# A minibinder against a mycobacterial acyl-CoA thioesterase

A phenylalanine stood out on the helix that runs toward the target's C-terminus, the only aromatic residue in a site bordered by charged side chains. The target was an acyl-CoA thioesterase from Mycobacteriaceae, and the binder was a 63-residue miniprotein. Every structure and binding effect described here was inferred by computation, and none was observed at the bench.

Target sequence: MTHGNTGTHRSDVADFVVTRSVSTRWADIDLFGHMTASVYGQLFDTAINGWLVQEAGYEPERAGIIGVVAHYECDYHREVRFPEALTVGLRVDSIGRTSVTYHAALFGAAGPDGQPRHLAAEARWVHVYIDRLRRRPVEIPSELRAFLELTGDRR

Starting binder: GKPLFERRLRVQAPDGDIVDIRILVFPDRFDPTKYFAVVRLEYGDKIHVSSFVINEAEFEAIR

Co-folded model of the target and the binder:
Amino acid sequence: MTHGNTGTHRSDVADFVVTRSVSTRWADIDLFGHMTASVYGQLFDTAINGWLVQEAGYEPERAGIIGVVAHYECDYHREVRFPEALTVGLRVDSIGRTSVTYHAALFGAAGPDGQPRHLAAEARWVHVYIDRLRRRPVEIPSELRAFLELTGDRR
Amino acid sequence: GKPLFERRLRVQAPDGDIVDIRILVFPDRFDPTKYFAVVRLEYGDKIHVSSFVINEAEFEAIR
């Protein structure tokens, strides 16, 4: 009898409502065949912002209120290689008055036989929304808040 | 702000699956003749949320 709660772990790409494709680049490989930590950050940044632009109607060049990265932490589990088709799973962990915290997980390419994609890295990623002109934290716009809340709603 | 309109409905698709639809509508930030819709679709085990601008005729069709 080993019914641990498996519904709270986000270790499989299939558990993520939001997924984004990203790719490794030749230029990102160091002399030892590895990718540095900053490359992983760029992949997460690309996935999160790409999702907001494409699905939430976020237009950073026109917006008077913009999300900036206030903090992130990343845990590395498995190396990614070039070339490799990667997938970022994205979950809205919490929504504050001015901030949003995401859990983001980077998955490697699918194995042969349809095996699950391996977890390569995961991150806790914090955006703070600021007034572009005043450069002060402000409330998340109501329509964006609604988009994020509906994405986090598991019903 | 509070949305101008919100609606939740459940409809049966031709294949028998239930589609759960939630719609929220806000004023558009840039064009007072337009609106900004946030739509969540749940169909089977899939969820998709997207946002887009709609005009007044499209909003009337939703109401």

That phenylalanine, the target's F147, shared its helix with E143, A146, L150 and T151, and the chain continued into a charged tail of D153, R154 and R155. The binder laid its β-sheet across this helix. Its fourth strand also met the target's E55 and A56, while the loop between its second and third strands reached toward the target's P141 and R62. Each mutant carried a single edit and was compared with the current lead, which at first was the starting binder.

## The binder's loop and fourth strand

When F30Q was introduced into the starting binder, predicted binding held about steady. The phenylalanine in the binder's loop had rested against the target's R62, whereas glutamine only grazed R62 and G64. The binder's S51 gained a backbone hydrogen bond with the target's G57, and some packing was lost elsewhere. Either the ring had contributed little or these changes offset one another. The edit was not kept.

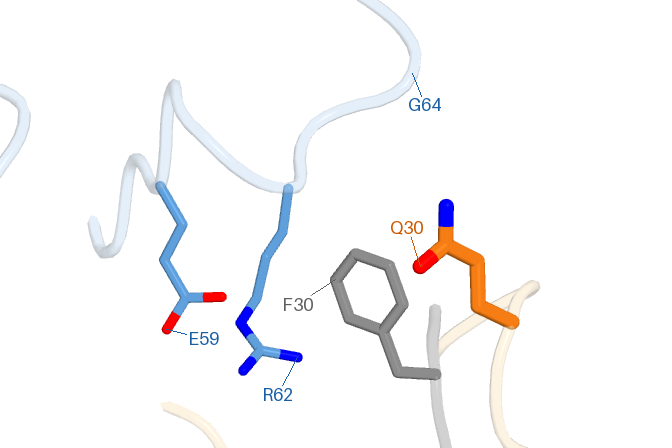
F30Q beside the target's E59, R62 and G64, with the old side chain in gray, the new one in orange and target residues in blue. These views use one predicted model apiece and draw its polar contacts as dashes; the description keeps to bonds found in a majority of the models.

After R29L, the predicted affinity was far lower, and the mutant could not be placed reliably on the target. The binder's R29, in the same loop, had lain against the target's P141 and E143 and formed a salt bridge with E143. Leucine has no charge to offer a carboxylate, which plausibly explained the loss.

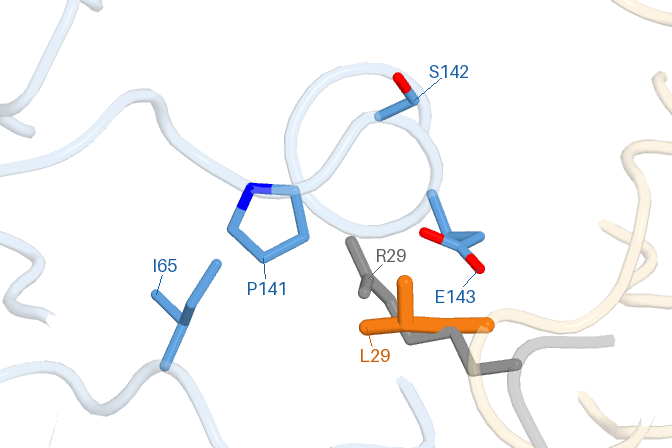
R29L with the target's I65, P141, S142 and E143.

Binding after I47Y was predicted to be stronger. On the binder's fourth strand, isoleucine had reached only the target's V17. Tyrosine preserved that contact, extended to the target's T151 and R154, and made a hydrogen bond to the T151 backbone. A long aromatic side chain with a polar tip seemed well suited to the end of the helix, where backbone carbonyls often lack partners. This mutant became the current lead.

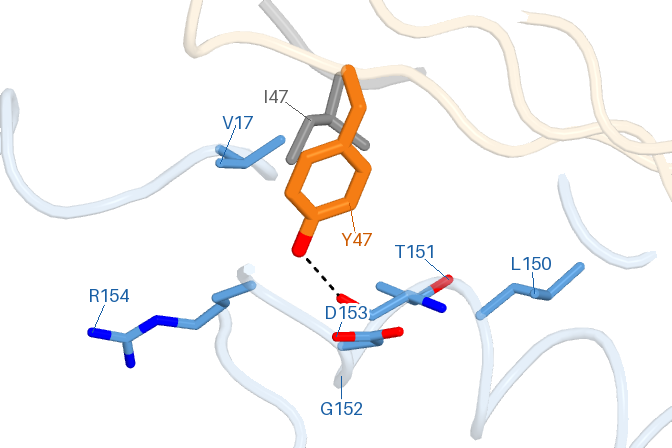
I47Y with the target's V17 and the stretch from L150 to R154.

## The third strand and the contacts along the helix

Per the model, V38A probably lowered affinity. The valine, on the binder's third strand, had nestled against the target's A146 and F147, while alanine managed only a glancing contact with L150. Contacts shifted elsewhere too, and the binder's Y47 lost touch with the target's R154. Removing the valine's methyl groups likely left this hydrophobic patch poorly filled.

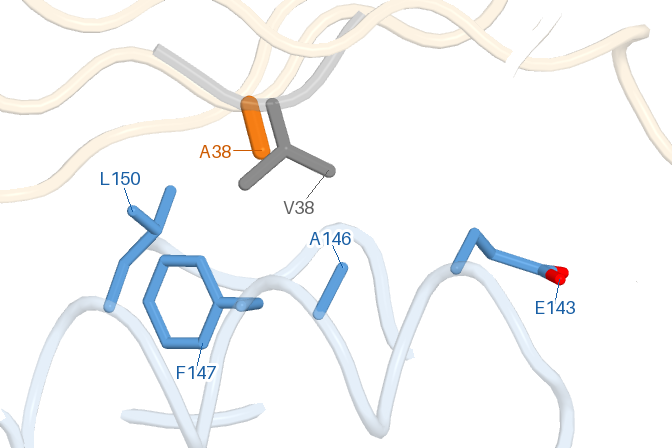
V38A with the target's E143, A146, F147 and L150.

When R29L was introduced again, now into the lead carrying Y47, predicted binding declined. Leucine still leaned against the target's E143, but the salt bridge and the contact with P141 were gone. The penalty was smaller than before, perhaps because Y47 helped hold the binder in place. In both backgrounds, nonpolar bulk was a poor substitute for arginine.

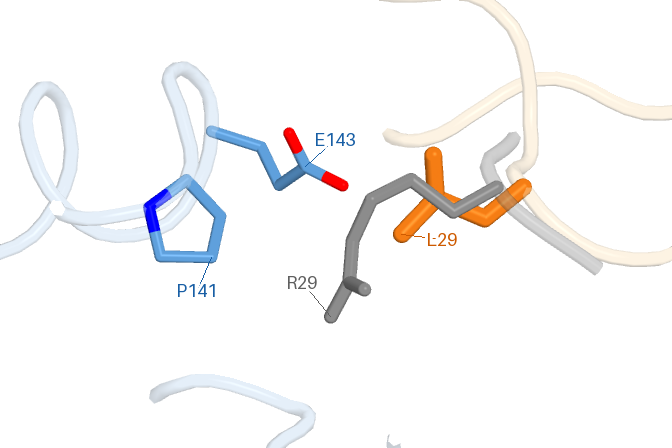
R29L with the target's P141 and E143.

After V38E, the computed affinity was far lower, with no dependable arrangement of the complex. In the current lead, the valine faced the target's A146 and F147. Glutamate there would have to bury a charge against nonpolar side chains, with the target's acidic E143 nearby. Taken with the alanine mutant, this suggested that the position needed both bulk and hydrophobicity.

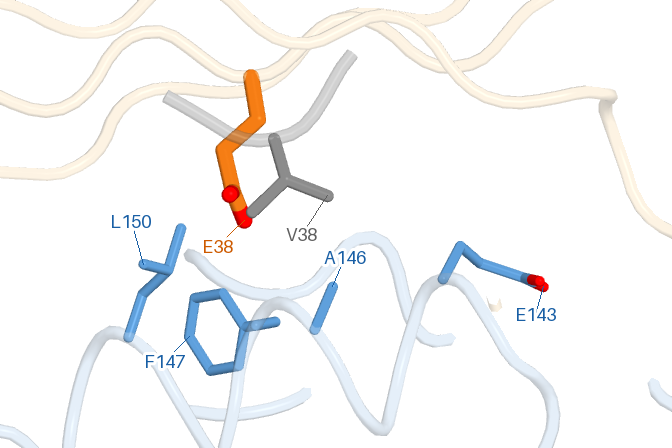
V38E laid onto the earlier design's pose, with the target's E143, A146, F147 and L150.

Binding after R40E was predicted to be much weaker, and the mutant's position on the target was again uncertain. The binder's R40, further along the third strand, had lain over the target's L150 and hydrogen-bonded to the backbone of L150 and D153. Arginine is a good donor to backbone carbonyls. Glutamate could not fill that role, and would also have brought a negative charge toward the target's D153.

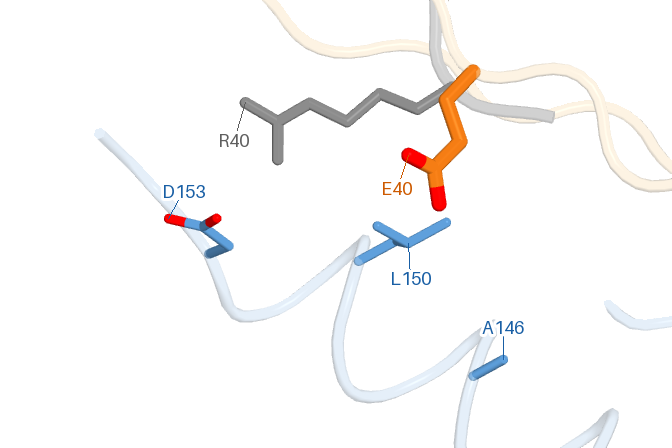
R40E laid onto the earlier design's pose, with the target's A146, L150 and D153.

## The rim of the site and the binder's sheet

Per the model, F30Y probably boosted affinity. Where phenylalanine had met only the target's R62, tyrosine lay against both E59 and R62. The binder's S51 also gained hydrogen bonds to the backbone of the target's E55 and G57, although the binder's R29 lost some packing with E143. The added hydroxyl may have suited this charged rim, and the benefit may partly have come through the resettled S51. The edit joined I47Y in the current lead.

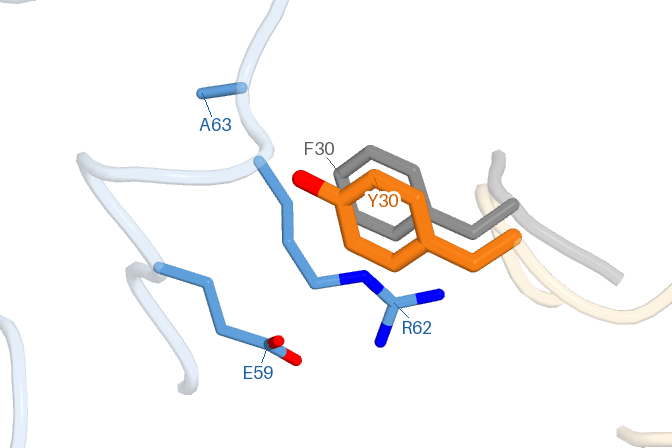
F30Y with the target's E59, R62 and A63.

When Y47V was introduced into this lead, modelled binding declined. Valine retained the contact with the target's V17 but gave up T151 and R154, along with the hydrogen bond to the T151 backbone. Like the original isoleucine, it appeared too short to bridge from V17 to the end of the helix.

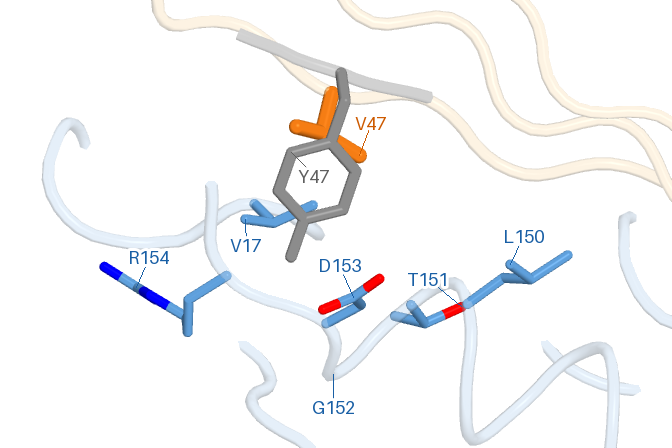
Y47V with the target's V17 and residues L150 through R154.

After I21V, the predicted affinity was about the same, and the edit was not carried forward. Neither residue at this position on the binder's second strand made lasting contact with the target. The hydrogen bond between the binder's H48 and the target's E55 disappeared without evident cost. It had also vanished with V38A and Y47V, so its loss alone was unlikely to explain those results.

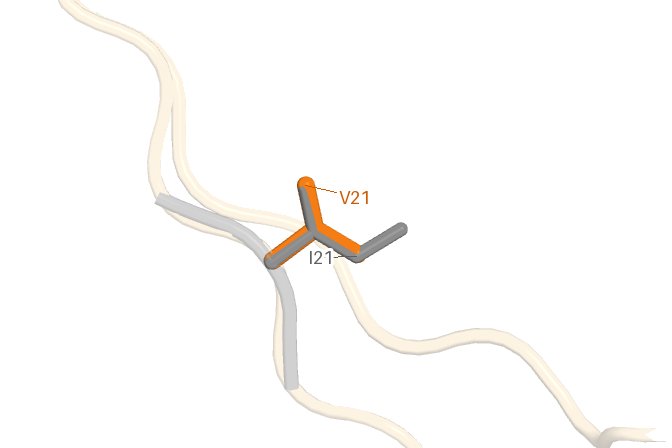
I21V, with no target residue close enough to be drawn.

Binding after V38A, this time in the lead carrying both new tyrosines, was again predicted to be weaker. The binder lost the valine's contact with the target's F147, and alanine merely brushed L150. The binder's Y30 picked up hydrogen bonds with the target's E59 and R62, but these gains at the rim apparently could not make up for the gap over the helix.

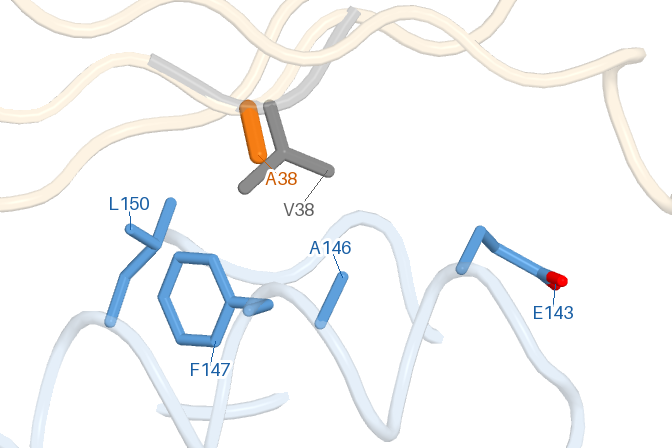
V38A with the target's helix residues E143, A146, F147 and L150.

## The edge of the sheet and the neighboring polar contacts

Per the model, S51D probably lowered affinity sharply, leaving no credible placement for the binder. The serine, on the fourth strand, had paired backbone to backbone with the target's E55, made further hydrogen bonds to the backbone of E55 and G57, and tucked against A56. Aspartate is larger and normally lacks a side-chain donor, so it probably set an unwelcome charge against the target's carbonyl oxygens.

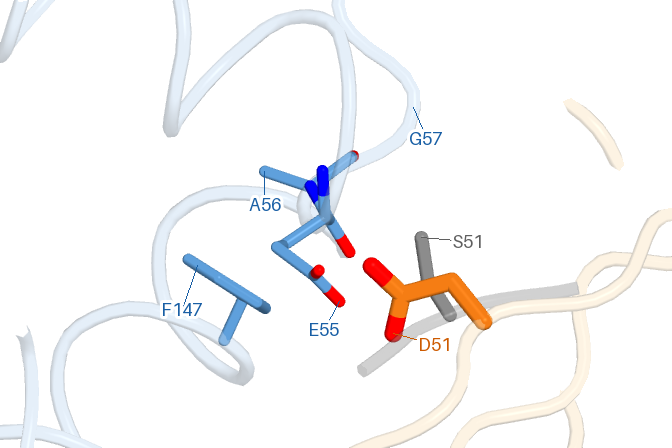
S51D laid onto the earlier design's pose, with the target's E55, A56, G57 and F147.

When Y47L was introduced into the current lead, predicted binding declined. Leucine reached further than valine had, touching the target's R154 as well as V17, but it neither contacted T151 nor bonded to its backbone. A few contacts elsewhere also slipped. Isoleucine, valine and leucine had all missed T151, which pointed to that interaction as tyrosine's advantage, though the ring and hydroxyl were never tested separately.

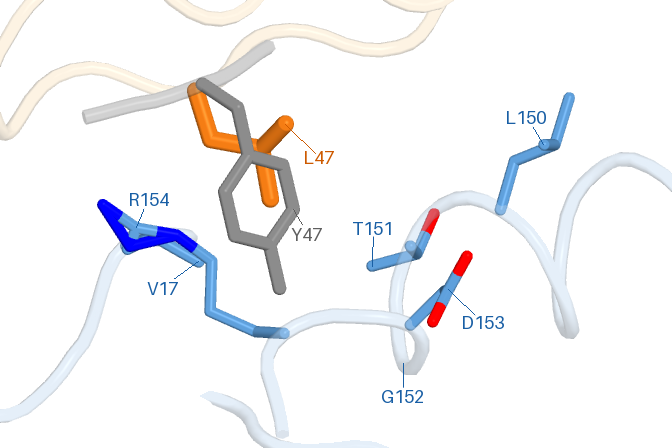
Y47L with the target's V17, L150, T151, G152, D153 and R154.

After S50Y, the computed affinity was lower. The serine on the binder's fourth strand had hydrogen-bonded to the target's E55, while tyrosine only skimmed E55 and F147. The binder's neighboring S51 lost both its backbone pairing with E55 and its contact with A56. The bulky ring seemed to have pried the strand edge away without finding a snug place of its own.

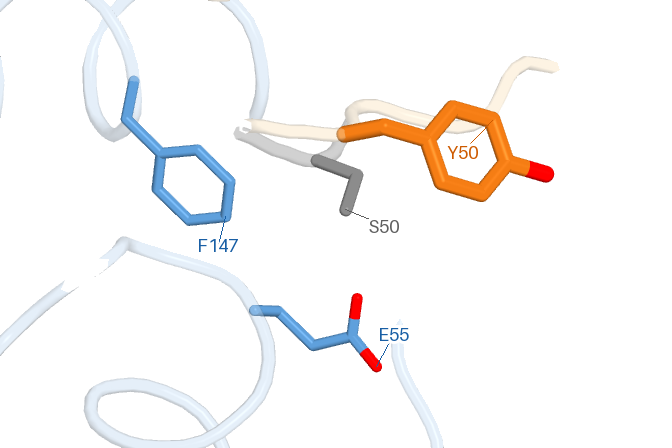
S50Y with the target's E55 and F147.

Binding after R40L was predicted to be far weaker, and the complex could not be modelled with confidence. Leucine might have seemed a fair partner for the target's L150, but it could not replace the arginine's hydrogen bonds to the backbone of L150 and D153. Since a neutral side chain fared as poorly as glutamate, the common cause was likely the loss of arginine's donors and positive charge.

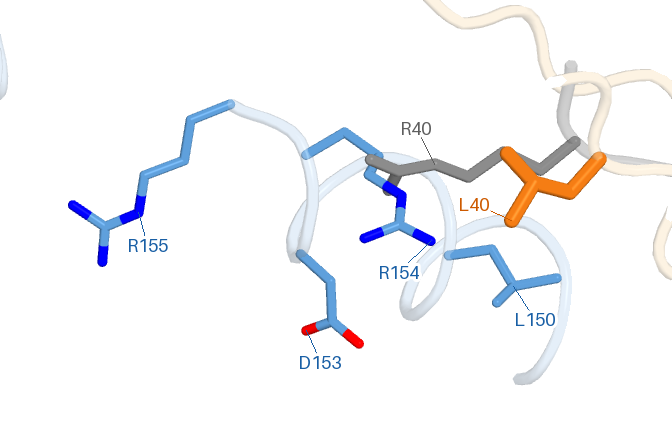
R40L laid onto the earlier design's pose, with the target's L150, D153, R154 and R155.

Per the model, Y30D probably lowered affinity. Aspartate gave up the tyrosine's close fit against the target's E59 and R62, making only slight contact with R62 and G64 and no salt bridge. The binder's S51 also lost the hydrogen bonds it had gained with F30Y. Glutamine had matched phenylalanine earlier, so a ring alone was probably not the advantage here. Tyrosine's reach toward E59 and the accompanying fit of S51 seemed to matter more.

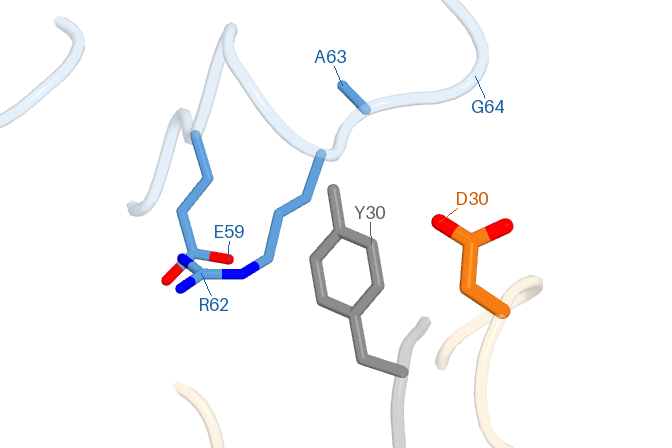
Y30D with the target's E59, R62, A63 and G64.

## The target's tail

When E42Q was introduced into the current lead, predicted binding improved. The glutamate on the binder's third strand had scarcely met the target's R155, despite their opposite charges. Glutamine hydrogen-bonded to the R155 backbone, and the binder's R40 gained a bond to that backbone too. R155 ends the target sequence as modelled, so a neutral amide may have suited its terminal carboxylate better than another acid did. The edit was kept.

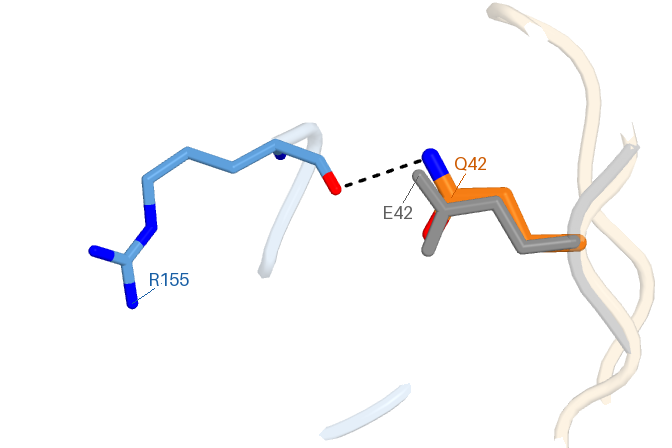
E42Q with the target's R155.

## What the site favored

The best design overall combined I47Y, F30Y and E42Q. It was predicted to bind far better than the starting binder, with a confidently modelled interface.

Final binder: GKPLFERRLRVQAPDGDIVDIRILVFPDRYDPTKYFAVVRLQYGDKYHVSSFVINEAEFEAIR

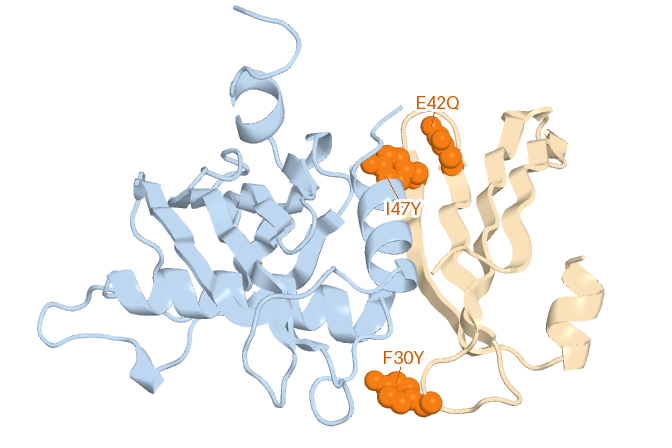
The whole final complex, with the target in pale blue, the binder in pale orange and the side chains that differ from the start as orange spheres.

The predictions favored hydrophobic cover over the target's helix, with well-placed polar groups around it. Binder position 38 needed a nonpolar side chain with valine's bulk against the target's F147. The binder's F26, F36 and V49 also covered the helix, and its R22 paired with the target's D153, but none of these was varied. Arginine was preferred at binder position 29, for the salt bridge with the target's E143, and at position 40, for hydrogen bonds to the backbone where the helix ends.

Around this center, the models favored tyrosine at binder position 47 to span the target's V17, T151 and R154, tyrosine at 30 against the target's E59 and R62, and glutamine at 42 for the backbone of the target's R155. The small serines at binder positions 50 and 51 suited the close approach to the target's E55. The predictions argued against acidic side chains at binder positions 30, 38, 40, 42 and 51, leucine in place of either tested arginine, alanine at 38, an aliphatic residue at 47 and a bulky ring at 50.